Researcher: The target is a Barstar family protein, possibly a single domain of it, and the binder is a nanobody.

Target sequence: MWAPYDSQGRAAWLDLTTRAWRVPTPRPDRSGGEYHLDGRFVTDVPGLHCAIAEALLGPGRYFGREWNAFKDCLCGGFGVAPPFTLTWHDSEVAHRALADVVEDPEGQLSYFEEIVQLLERRGVTVVLR

Starting nanobody: DVQLVESGGGVVQPGGSLRLSCVASGYTSGIRYLGWYRQAPGKEREKVAHIFHKHLKGYADSAKGRFTISRDESKNTVYLQMNSLRPEDTAAYYCRARDGYSYDSYWGQGTLVTVSS

The predicted pose of the binder on its target:
């Protein structure tokens, strides 16, 4: 699994899932479901994307490997589309670990906070535990 | 539209404390971000602290350990408790809100904090 790897190893994991699962399927996306994310190992950006994909689709699946790809996946074609509910367990791990990782040009929110905001904008109910 | 009104600024000696308040009114249900910013004379406005998604808090390095952001949802009010004030904290302090859906930002008119002997 991706969790014991450092950031480079986690990025390599994401790269493998990209190669295996990037091609959209003709099946309709699921929506309206409830999903649970194990946040204990979300300590960097690659880990965040690994954990999201695992929560939504299961181990070894793909739901974007970085910000822009993740945004695209939320539009559909990868197995799950909003609306849905995501319960993020141990979310303080990501909150602390990504506190200084900034995607917003103005530096207002951390990467973790931007992900939560993006999810909510796209119709996902995010429950932080 | 969202209106923000700050209060609680004033003149205080070094080492003193002040509590700033920012009352939000209007269509506030979409607001996910509330922040405090400051602008000293001749300097650019900088973030001091924010609260996001009800309880996720972030602080600038200059504020850590001395300032605390908090929120009272029943009063639509966000606070900045400022302790151990220094002359370099002298600035106009502004409240900012941002809608999580539209990205629209709203600013208050500011409240002046002066820290001097």
């Amino acid at each position: 699994m991706w969790a014991p790897y450092d950031s480079q190893g986690r990025a390599a994991w994401l790269d493998l899932t990209t190669r295996a699962w990037r091609v959209p399927t003709p099946r309709p996306d699921r929506s309206g479901g409830e999903y649970h994310l194990d946040g204990r190992f979300v300590t960097d950006v690659p880990g965040l994307h690994c954990a999201i994909a695992e929560a939504l689709l299961g181990p070894g699946r793909y739901f974007g490997r970085e910000w822009n790809a993740f945004k695209d996946c939320l539009c559909g074609g990868f197995g799950v589309a909003p609306p849905f509910t995501l319960t993020w367990h141990d979310s303080e791990v990501a909150h602390r670990a990504l506190a200084d990782v900034v995607e917003d040009p103005e530096g207002q929110l951390s990467y973790f906070e931007e992900i939560v905001q993006l999810l909510e904008r796209r119709g996902v109910t995010v429950v932080l535990r | 539209d969202v209106q923000l009104v700050e209060s609680g600024g004033g003149v205080v000696q070094p080492g003193g404390s002040l509590r700033l308040s920012c009352v939000a009114s209007g269509y506030t249900s979409g607001i996910r971000y509330l922040g405090w910013y400051r602008q000293a004379p001749g300097k650019e406005r900088e973030k001091v602290a924010h609260i996001f998604h009800k309880h996720l808090k972030g602080y600038a390095d200059s504020a850590k350990g001395r300032f605390t952001i908090s929120r009272d949802e029943s009063k639509n009010t966000v606070y900045l408790q400022m302790n151990s004030l220094r002359p370099e904290d002298t600035a106009a302090y502004y409240c900012r809100a941002r809608d999580g859906y539209s990205y629209d930002s709203y600013w208050g008119q500011g409240t002046l904090v002066t820290v001097s002997s």

Where is the site?

Modeller: It spans the target's helical residues Ser91, Glu92, His95, Phe112, Glu113, Val116, Gln117, Glu120 and Arg121, strand residues Val126 and Leu128, and loop residues Gln108, Leu109 and Arg129. Numbering runs sequentially along each chain, not by an antibody scheme. All structures and binding effects here are computed predictions, not laboratory measurements.

Researcher: Does Y101R, in the binder's CDR3, push predicted affinity up or down?

Modeller: Neither direction, it seems. Both residues hydrogen-bond to target Arg121 through their backbone, which may be why the side chain can change. The starting nanobody remains the current lead.

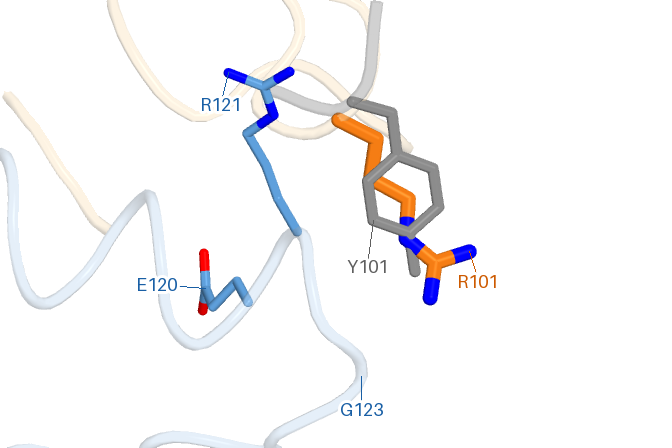
Y101R near target Glu120, Arg121 and Gly123, with the old side chain gray, the new one orange and target residues blue. Each close-up shows one of several predicted models, with close polar atoms joined by dashes; some don't hold up in repeat predictions, and the text doesn't count them.

Researcher: Compare the CDR2 mutant F52W with the current lead: which is predicted to bind more tightly?

Modeller: The current lead. Its Phe52 rests against target Leu109, Glu113, Val116 and Gln117. Tryptophan may be too bulky there, but the mutant cannot be placed reliably, so that is a guess.

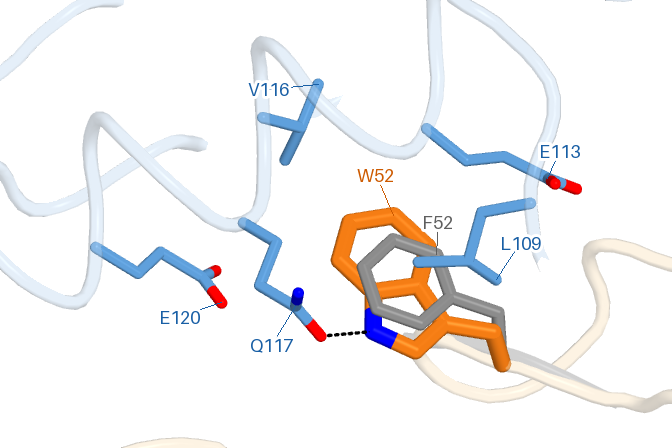
F52W with target Leu109, Glu113, Val116, Gln117 and Glu120.

Researcher: Does R98Y, in CDR3, outperform the current lead in modelled binding?

Modeller: Yes, by a large margin, and it becomes the current lead. Arginine's hydrogen bond to target Gln117 gives way to tyrosine lying against target Leu109, a nonpolar side chain that plausibly suits a ring. Elsewhere, binder Leu56 reaches target Glu92, while binder Tyr33 and Lys47 let go of target Gln108, and binder Phe52 leaves Leu109.

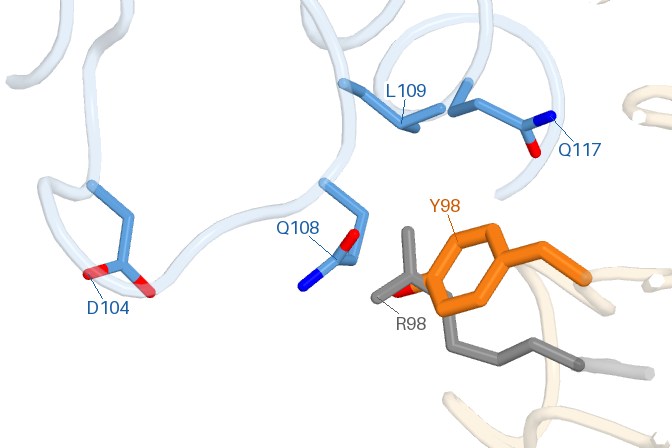
R98Y with target Asp104, Gln108, Leu109 and Gln117.

Researcher: R32Q, in CDR1, would impair recognition of the target. True?

Modeller: True, predicted recognition is severely impaired. Binder Arg32 touches target Gln117 and forms a salt bridge with target Glu120. Glutamine still hydrogen-bonds to Glu120 but is neutral, which suggests the positive charge matters.

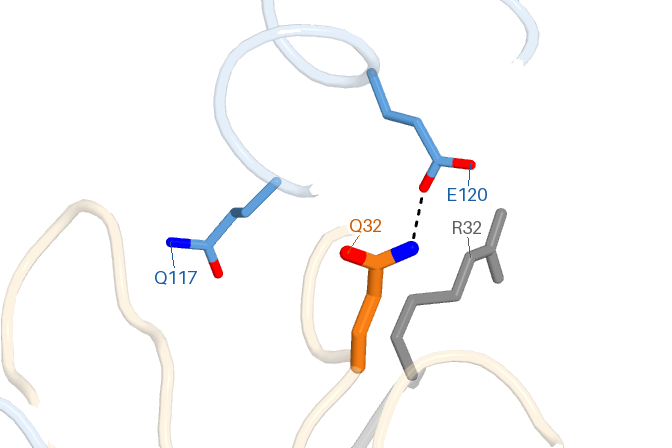
R32Q with target Gln117 and Glu120.

Researcher: I'd welcome your opinion on whether Y98S moves affinity up or down.

Modeller: Far down, in the prediction. Serine removes the binder ring that meets target Leu109, and no dependable arrangement emerges. Since tyrosine also beats arginine, a broad aromatic surface seems useful here.

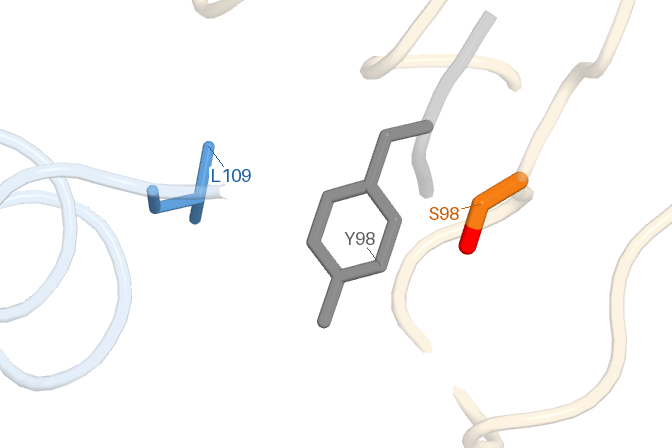
Y98S with target Leu109.

Researcher: Which is expected to bind more tightly, the CDR2 mutant H50A or the current lead?

Modeller: The current lead. Its His50 leans on target Glu113 and hydrogen-bonds to it, whereas alanine makes no lasting contact. New contacts elsewhere, including binder Tyr33 against Glu113, apparently do not make up for that.

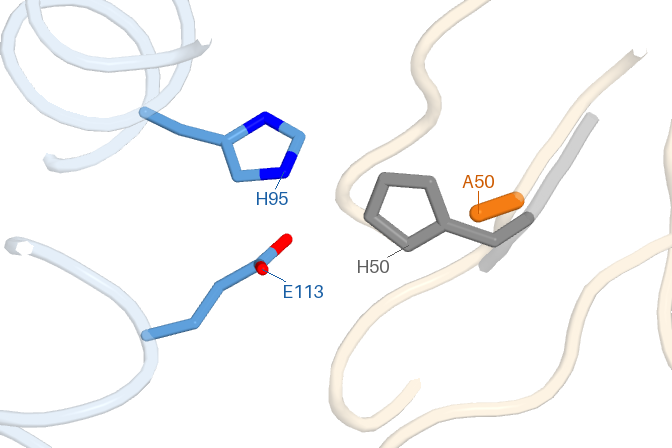
H50A with target His95 and Glu113.

Researcher: Does S102T, in CDR3, beat the current lead at binding?

Modeller: No, they are predicted to perform alike. Neither serine nor threonine engages the target steadily. Binder Leu56 picks up target Ser91 without evident benefit, and the edit is not kept.

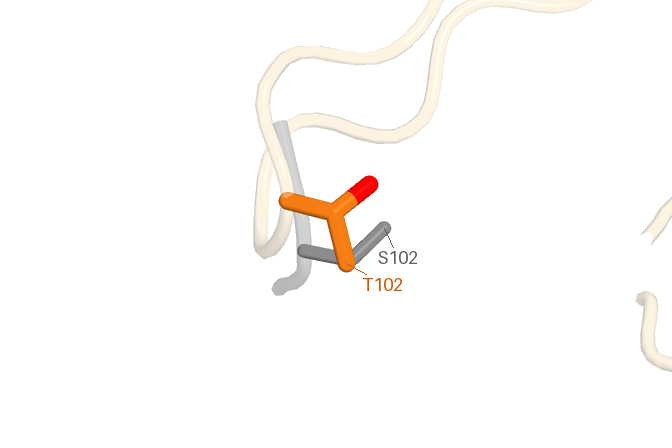
S102T, with no target residue close enough to be drawn.

Researcher: K54P, in CDR2, would impair recognition. True?

Modeller: Not true; predicted recognition improves greatly, making this the current lead. Lysine has no stable target contact, while proline sits against target Leu128. Binder Arg32 gains target Val116, Leu128 and a hydrogen bond to the Val126 backbone, though binder His53 loses target Glu120 and Leu128. Proline restricts the backbone, so it may also favor a useful loop shape.

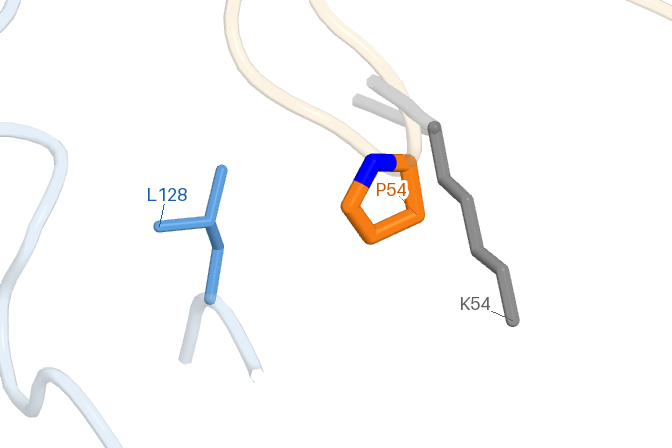
K54P with target Leu128.

Researcher: Does K57A, in the same loop, send computed affinity up or down?

Modeller: Down. Lysine and alanine both only graze target His95. Binder Pro54 loses target Leu128, while binder His53 and His55 gain hydrogen bonds, so the contacts do not clearly explain the decline.

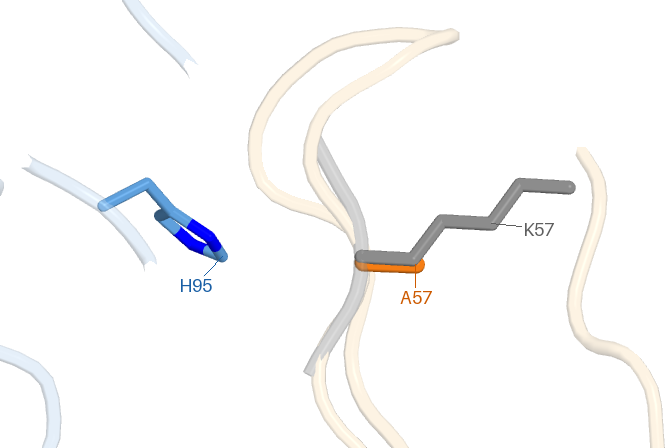
K57A with target His95.

Researcher: Set the neighboring edit L56E against the current lead: which binds more tightly?

Modeller: The current lead, by a wide predicted margin. Its Leu56 nestles among target Ser91, Glu92, His95 and Phe112. Glutamate keeps only His95 and brings negative charge near target Glu113, probably adding repulsion to the lost packing.

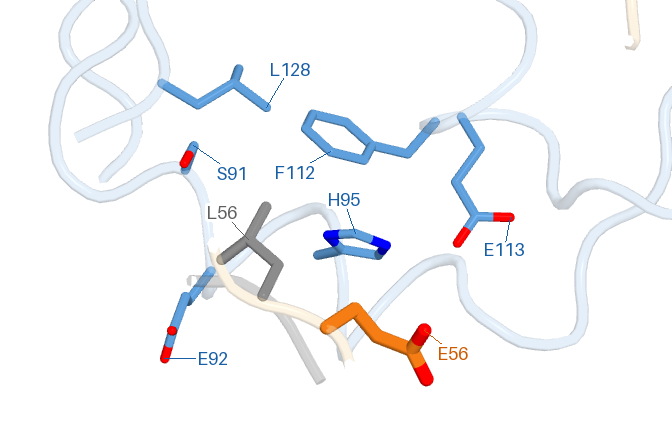
L56E with target Ser91, Glu92, His95, Phe112, Glu113 and Leu128.

Researcher: Does the CDR3 mutant R96Y outperform the current lead?

Modeller: Yes, it is predicted to bind better and takes over as the current lead. Both side chains touch target Gln108, but now binder Tyr33 and framework Tyr37 meet it too, Tyr37 with a hydrogen bond. The gain may come from this gathering of tyrosines around the glutamine.

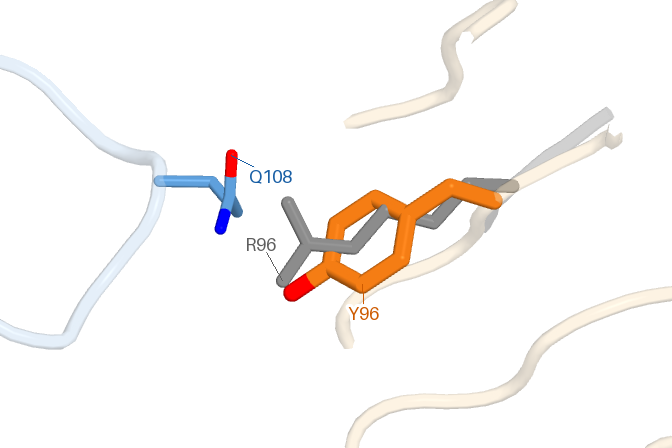
R96Y with target Gln108.

Researcher: Y33I, in CDR1, would harm recognition. Is that so?

Modeller: It is; modelled recognition suffers heavily. Binder Tyr33 spans target Gln108, Leu109 and Glu113, while isoleucine reaches only Leu109. Binder Arg32 also loses contacts with target Val116, Glu120 and Val126, so the ring may help position its neighbor.

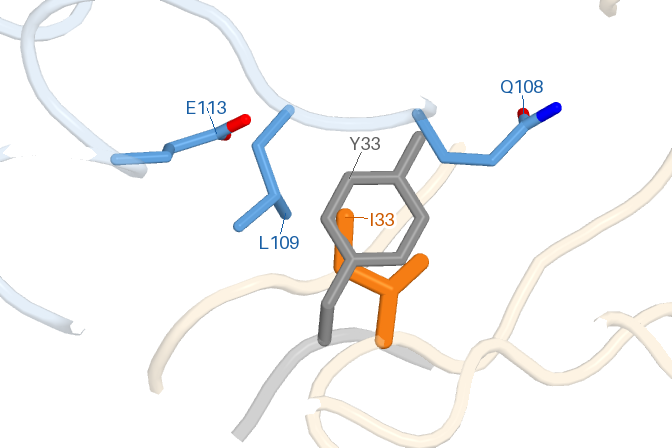
Y33I with target Gln108, Leu109 and Glu113.

Researcher: Which way does F52Y push predicted affinity?

Modeller: Sharply down. Binder Phe52 now lies among target Phe112, Glu113, Val116, Gln117 and Leu128. Tyrosine adds a hydrogen bond to the Glu113 backbone but loses Phe112 and Gln117. Accommodating the hydroxyl probably shifts the ring out of a close fit.

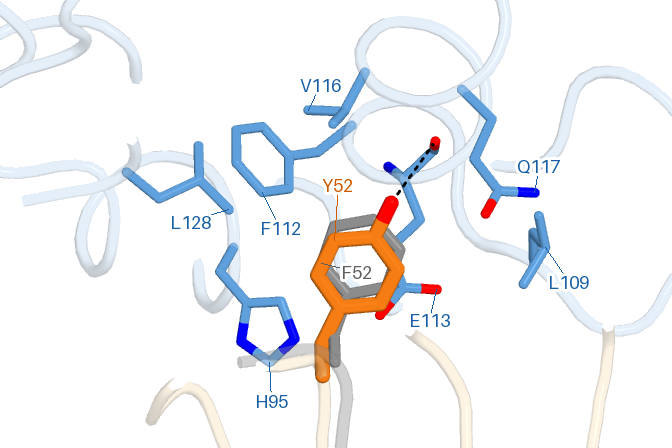
F52Y with target His95, Leu109, Phe112, Glu113, Val116, Gln117 and Leu128.

Researcher: Between L56N and the current lead, which is modelled as the tighter binder?

Modeller: The current lead. Its leucine touches target Ser91, Glu92, His95, Phe112 and Leu128, and asparagine retains only His95. Asparagine is neutral and similar in size, so the position appears to need nonpolar character.

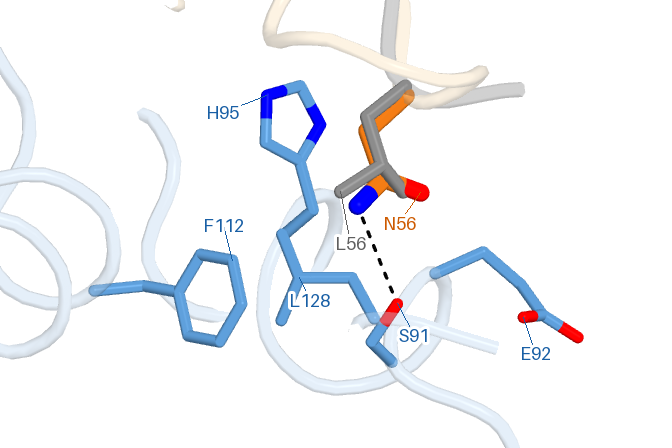
L56N with target Ser91, Glu92, His95, Phe112 and Leu128.

Researcher: Does Y33N do better at binding than the current lead?

Modeller: No, it is predicted to do far worse. Asparagine keeps target Leu109 and hydrogen-bonds to target Glu113, but loses the ring's packing against target Gln108 and Glu113. With isoleucine also faring poorly, the ring's breadth is the likely asset.

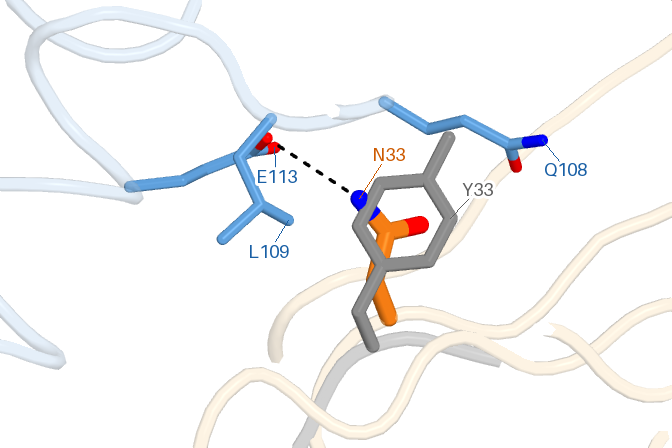
Y33N with target Gln108, Leu109 and Glu113.

Researcher: F52L would impair recognition. True?

Modeller: True, and the predicted loss is large. The mutant has no trustworthy placement, so its contacts cannot explain this. Leucine is nonpolar but may be unable to cover the target patch around Phe112, Val116 and Leu128 as phenylalanine does.

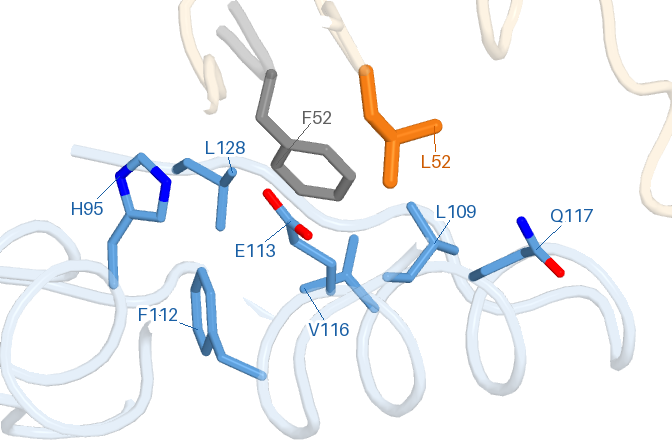
F52L with target His95, Leu109, Phe112, Glu113, Val116, Gln117 and Leu128.

Researcher: Which design is best overall?

Modeller: The one carrying R98Y, K54P and R96Y. It is predicted to bind far better than the starting nanobody, with a confidently modelled interface.

Final sequence: DVQLVESGGGVVQPGGSLRLSCVASGYTSGIRYLGWYRQAPGKEREKVAHIFHPHLKGYADSAKGRFTISRDESKNTVYLQMNSLRPEDTAAYYCYAYDGYSYDSYWGQGTLVTVSS

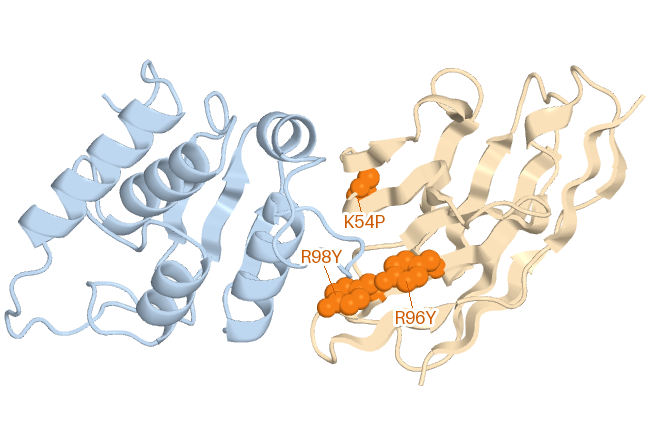
The whole final complex, with the target pale blue, the binder pale orange and side chains that differ from the start as orange spheres.

Researcher: What does this target want from a binder?

Modeller: The predictions favor closely fitted nonpolar side chains in CDR2: Phe52 against target Phe112, Val116 and Leu128, and Leu56 against target His95 and its neighbors. They also favor proline at binder position 54, perhaps for loop shape, since its direct contact does not persist in the final complex.

Around that center, they favor tyrosines at binder positions 33, 96 and 98, which join Tyr37 in covering target Gln108 and Leu109. The target's acidic residues suit complementary partners: positive binder Arg32 for Glu120, and hydrogen-bonding binder His50 for Glu113. Binder Gly100, Tyr101 and Tyr103 meet target Arg121, though Y101R and the nearby S102T are tolerated in earlier leads.

On the binder, the predictions argue against enlarging, shrinking or adding a hydroxyl to Phe52, putting acidic or polar residues at 56, removing the rings at 33 or 98, neutralizing Arg32, and trimming His50 or Lys57 to alanine. At positions 33 and 52, a new hydrogen bond does not appear to repay lost packing.